How does an antibody grip a mostly helical surface where greasy side chains lie among polar and charged ones? It has to cover the hydrocarbon without leaving the polar groups short of partners. That is the problem posed by this site on a bacterial 4a-hydroxytetrahydrobiopterin dehydratase. Every structure and outcome here is computed, so anything said about binding is a prediction.

The target: MVMTKEEIEKELSQIKNWYYDGKHIVRDIETKNFKETMIIVNLIAGISEAHFHHPDVEFGYKRIKIKLMTHSENGITEKDIKLAKDLENFMGKILQR

The starting antibody Fv: VH: QVQLVQSGAEVKKPGSSVKVSCKASGGSLFYHRVSWVRQAPGQGLEWMGWIILFFGLTNYAQKFQGRVIITADESSNTAYMELNSLKSEDTAVYYCAKAPFPFFFFGSEDDEDNGIIWGQGTMVTVSS VL: DIVLTQTPLSLPVSLGDQASISCRSSQSLLDGRGNSALHWYLQKPGQSPKLLIYKASNRASGVPDRFSGSGSGTDFTLKISRVEAEDLGVYFCSQDNILYPQTFGAGTKLELK

Numbering runs sequentially along each chain. Antibody residues are marked HC (heavy chain) or LC (light chain), and unmarked residues belong to the target.

Initially, CDR-H2 meets I39, N42, L43, F90, K93 and R97, while CDR-H3 lies against A45, G46 and E49. The light chain reaches E49, A50, H51 and F52. This design is the first running best.

## Design 1: Larger side chains in CDR-H2

With HC F54W, HC F55W and HC N59R, the modelled interface deteriorates sharply. Originally, HC F54 touches N42, HC F55 covers I39, N42 and L43, and HC N59 hydrogen bonds to K93. The variant cannot be placed reliably, so its contacts are unknown. Two indoles may crowd the helix, and arginine could repel K93.

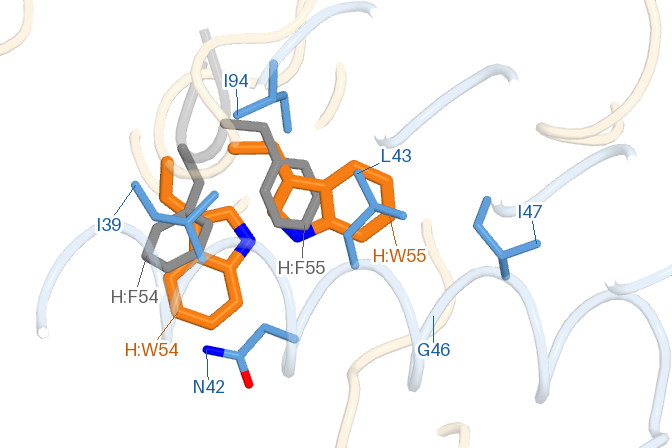
HC F55W and HC F54W near I39, N42 and L43, with old side chains gray, new ones orange and target residues blue. Here and below, any dashes link polar atoms that lie close in one sampled model; some don't hold up in repeat predictions, and the text doesn't count them.

## Design 2: Glutamine and valine

HC F54Q with HC L57V is strongly disfavored by the calculation, and no dependable pose emerges. Glutamine removes the ring beside N42. Valine, shorter than leucine, may fall short of F90 and K93.

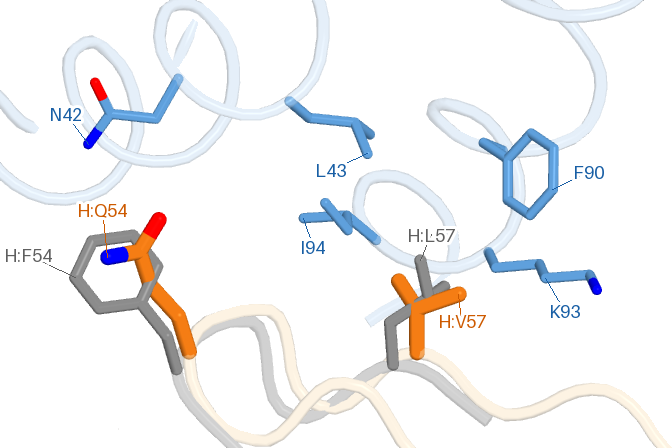
HC L57V and HC F54Q with N42, L43, F90 and K93.

## Design 3: Both heavy-chain contact loops

HC L57Y plus HC P102L is far inferior by the score, leaving the binding mode uncertain. Tyrosine may not fit leucine's place against F90 and K93. HC P102 rests on G46 and E49, and replacing proline could also loosen CDR-H3.

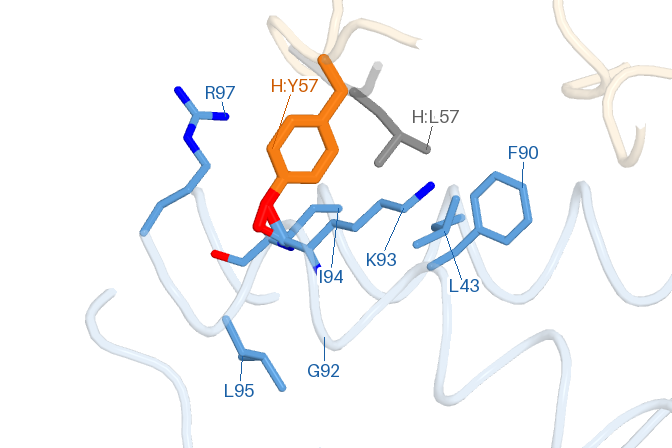
HC L57Y with L43, F90, K93 and I94.

## Design 4: Opposite ends of the site

HC T58R and LC G32F are computed to be highly unfavorable together. HC T58 hydrogen bonds to K93 through its backbone, and LC G32 only grazes F52. Without a trustworthy pose, causes are speculative: arginine adds positive charge near a lysine, and CDR-L1 may need glycine's flexibility.

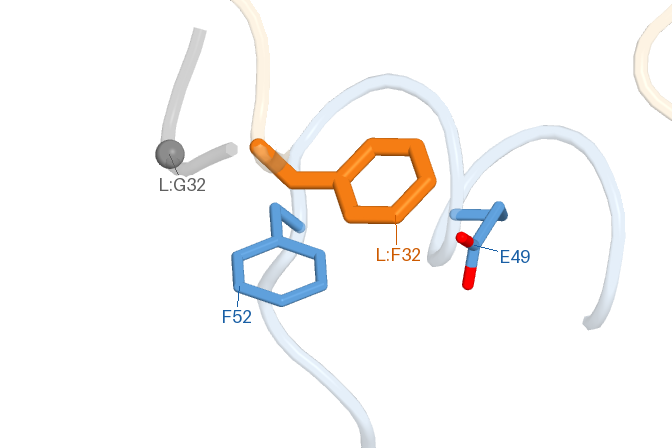
LC G32F laid onto the earlier design's pose, beside E49 and F52.

## Design 5: An acid near the lysine

Combining HC L57E, HC N59M and LC L99H makes the modelled interface deteriorate severely, with no settled placement. Glutamate could in principle pair with K93, but it replaces hydrocarbon against F90. Methionine cannot reproduce asparagine's hydrogen bond to K93, and histidine makes the contact with A50 and H51 more polar.

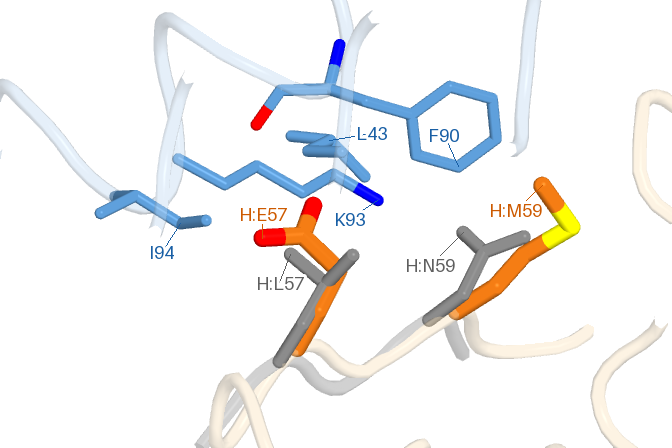
HC L57E and HC N59M laid onto the earlier design's pose, near F90 and K93.

## Design 6: A hydroxyl and two aspartates

HC F55Y, HC G56D and HC T58D leave the score essentially unchanged. HC Y55 still covers I39 and L43, now reaches I94, and hydrogen bonds to the backbone of N42 and L43. HC N59 and LC L99 both gain contact with F90.

HC positions 55 and 56 keep their backbone hydrogen bonds to R97, as does HC position 58 to K93. Such bonds need no particular side chain, which may explain why the aspartates are tolerated. The added contacts bring no net advantage, and the starting design remains the running best.

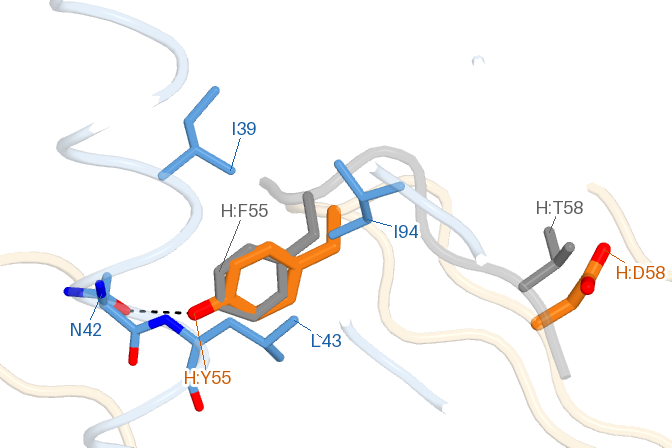
HC F55Y and HC T58D with I39, N42, L43 and I94.

## Design 7: Tyrosine and histidine

The modelled interface improves with HC F54Y and HC F105H. Where phenylalanine simply touched N42, HC Y54 hydrogen bonds to it and lies against I39. Tyrosine plausibly suits this mixed patch, offering a ring to the isoleucine and a hydroxyl to the amide. HC position 105 has no stable target contact before or after, though an indirect contribution is possible.

Elsewhere, HC F103 gains A45, HC F104 gains N42 and LC I98 gains I47, while HC F55 loses its backbone bond to R97. Both substitutions enter the running best.

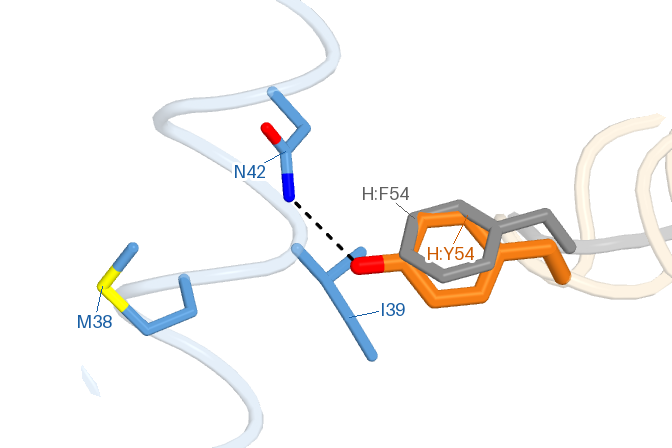
HC F54Y beside M38, I39 and N42.

## Design 8: Polar groups in the third loops

The calculation heavily disfavors HC F104Y with LC L99R and finds no convincing pose. HC F104 had been touching N42, and LC L99 had been against A50 and H51. Arginine may be costly to bury beside a small nonpolar residue, although the tyrosine could also be responsible.

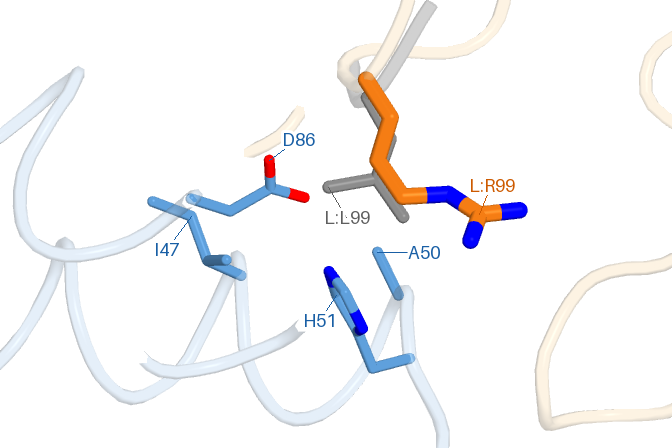
LC L99R with I47, A50, H51 and D86.

## Design 9: Removing a hydroxyl and a charge

HC Y54F with LC R33Q is inferior by the score. HC F54 keeps the I39 contact but loses the hydrogen bond to N42. LC Q33 still touches F52, but the salt bridge to E49 becomes a neutral hydrogen bond. With these nonpolar contacts preserved, weaker polar pairing is the likely cause, though the two losses cannot be separated.

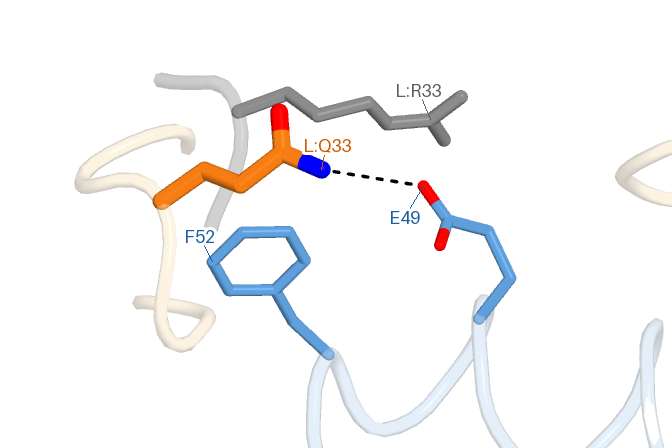
LC R33Q beside E49 and F52.

## Design 10: Two tryptophans

HC L57W and HC N59W prove very unfavorable in the computation, and the antibody's position becomes uncertain. The original leucine contacts F90 and K93, and the asparagine hydrogen bonds to K93. Two bulky rings may simply not fit there.

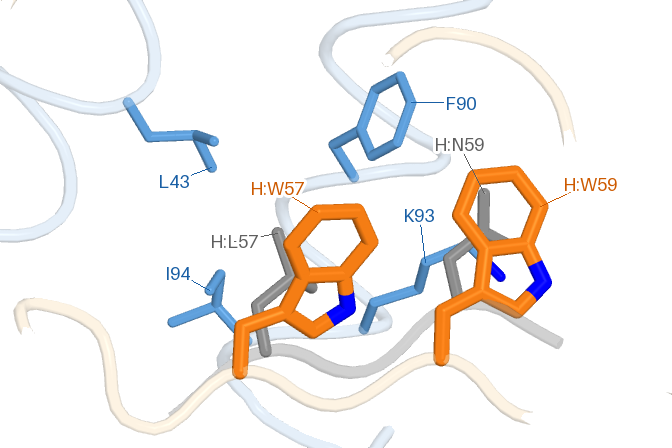
HC L57W and HC N59W with L43, F90, K93 and I94.

## Design 11: Proline and serine

After HC F55P and LC R33S, the modelled interface deteriorates drastically and no reliable complex forms. Proline removes the ring covering I39, N42 and L43 and may distort CDR-H2. Serine cannot form a salt bridge with E49 and offers F52 little surface.

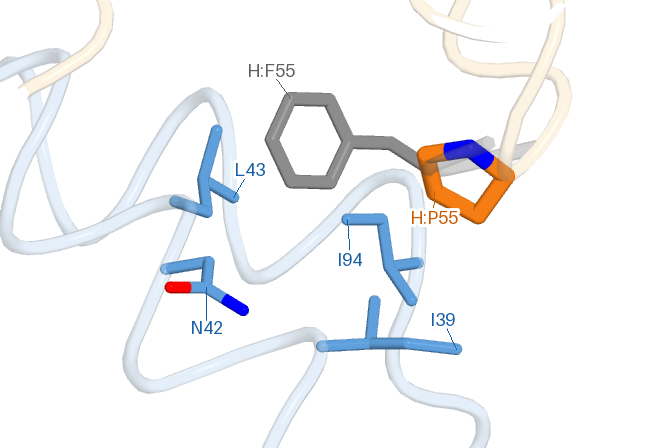
HC F55P laid onto the earlier design's pose, near I39, N42 and L43.

## Design 12: Glutamine and leucine

HC L57Q with HC P102L scores as greatly inferior, without a credible pose. Glutamine puts an amide where leucine met F90, and the proline being replaced touches A50 in the running best. Design 3 shares HC P102L, so that substitution could explain both results, but it is never tested alone.

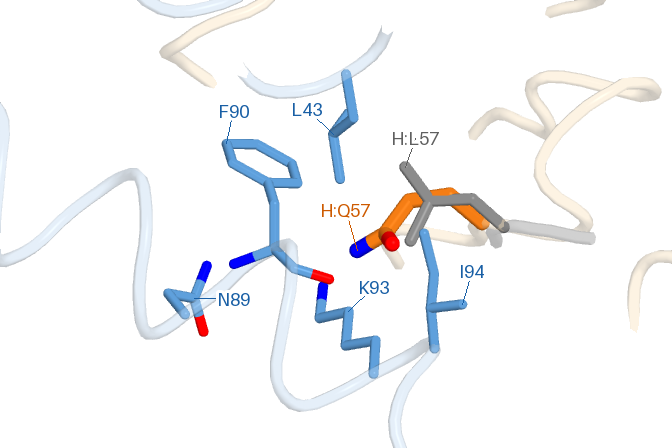
HC L57Q laid onto the earlier design's pose, near L43, F90 and K93.

## Design 13: Asparagine and tyrosine

The pair HC F55N and HC F104Y is strongly disfavored, and the calculation cannot settle on a placement. Asparagine probably covers I39 and L43 poorly compared with a ring. The tyrosine alters a contact with N42, as in design 8, so it also remains a suspect.

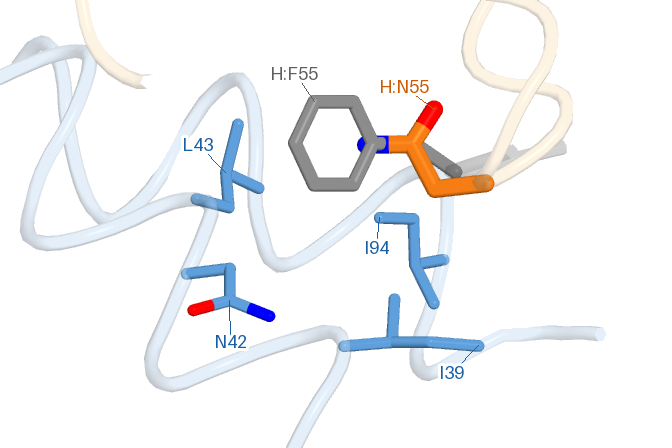
HC F55N with I39, N42, L43 and I94.

## Design 14: Serine and tryptophan

HC G115S with LC I98W is computed to be favorable. Isoleucine touched I47, whereas LC W98 spans both G46 and I47, perhaps because glycine leaves room for a flat ring. HC position 115 makes no lasting target contact in either form.

The surroundings shift too. LC Y100 now touches and hydrogen bonds to D86, and LC L99 gains F90 while losing H51. HC Y54 loses I39, and HC F101 loses G46. The benefit may therefore come from a broader reseating of the loops. Both substitutions join the running best.

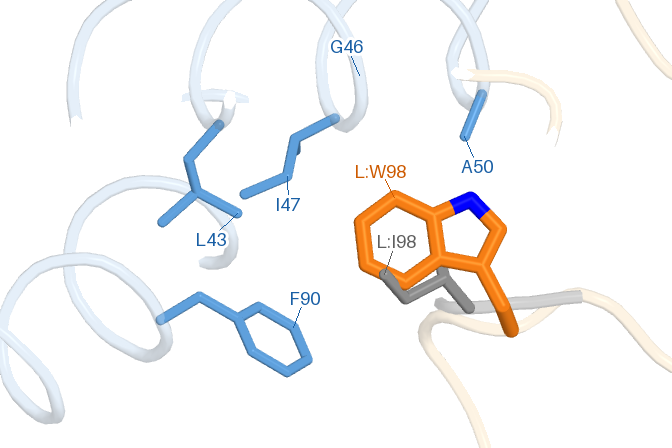
LC I98W with L43, G46, I47, A50 and F90.

## Design 15: Three rings become aliphatic

HC F103M, HC F104L and the reversion LC W98I give a design that is superior by the score. HC F103 had been touching N42, while HC M103 lies along A45, G46 and E49. Flexible methionine may follow this shallow stretch of helix better than a rigid ring. HC position 104 has no persistent contact before or after.

LC I98 gives up tryptophan's contacts, but HC F101 and HC P102 regain G46, and HC Y54 regains I39. The tryptophan is thus dispensable in this combination, and may have competed with CDR-H3 for G46. All three substitutions are carried forward.

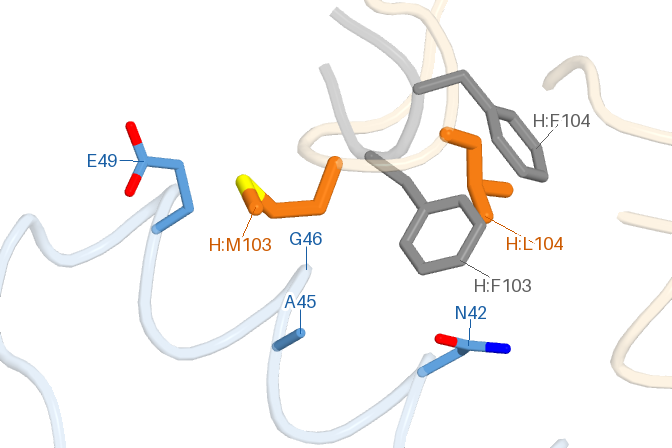
HC F103M and HC F104L with N42, A45, G46 and E49.

## Design 16: Leucine and histidine

With HC F55L and LC L99H, the modelled interface deteriorates steeply, leaving no well-defined pose. In the running best, HC F55 touches N42 and L43 and again bonds to R97 through its backbone. Leucine keeps the hydrophobicity but may lack the ring's reach. LC L99 sits among I47, A50 and F90, a nonpolar patch that probably suits histidine poorly.

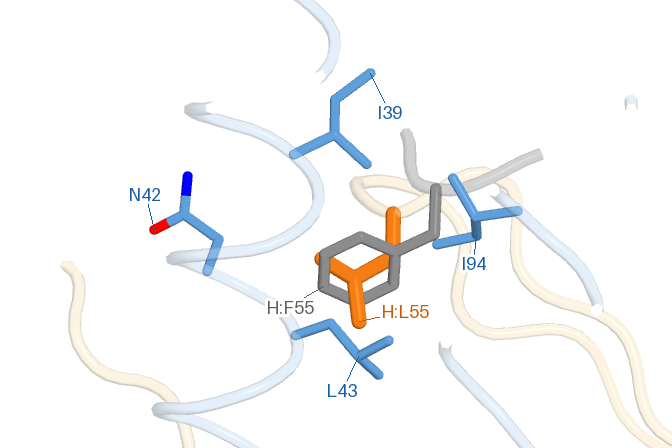
HC F55L with I39, N42, L43 and I94.

## What this target wants

Design 15 is the overall best, computed to be far superior to the start, with a confidently predicted interface. It carries HC F54Y, F103M, F104L, F105H and G115S, and its light chain is back to the original.

The final sequence: VH: QVQLVQSGAEVKKPGSSVKVSCKASGGSLFYHRVSWVRQAPGQGLEWMGWIILYFGLTNYAQKFQGRVIITADESSNTAYMELNSLKSEDTAVYYCAKAPFPMLHFGSEDDEDNSIIWGQGTMVTVSS VL: DIVLTQTPLSLPVSLGDQASISCRSSQSLLDGRGNSALHWYLQKPGQSPKLLIYKASNRASGVPDRFSGSGSGTDFTLKISRVEAEDLGVYFCSQDNILYPQTFGAGTKLELK

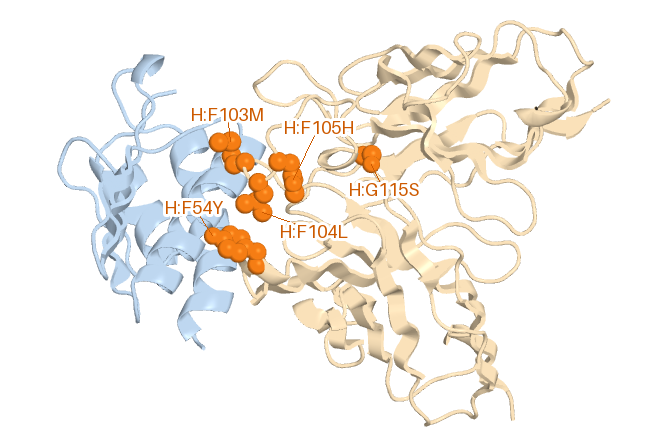
The final complex, with the target pale blue, the antibody pale orange and side chains that differ from the start as orange spheres.

The predictions favor a nonpolar center of well-fitted side chains. HC F55 covers L43, and tyrosine is the only replacement seen to be tolerated there. HC W50, HC L57 and LC L99 gather around F90, with both leucines best retained. HC F101, HC P102 and HC M103 lie close over G46.

Around that center, the predictions favor matched polar partners: HC Y54 for N42, HC N59 for K93, LC R33 for E49 and LC Y100 for D86. The backbone of CDR-H2 supplies further hydrogen bonds to K93 and R97.

Since every design changes several residues, the warnings apply to combinations. The calculations disfavor those that crowd CDR-H2 with tryptophans, replace HC L57 or HC P102, remove the ring at HC position 55, put polar or charged groups at LC position 99, or give up the salt bridge to E49.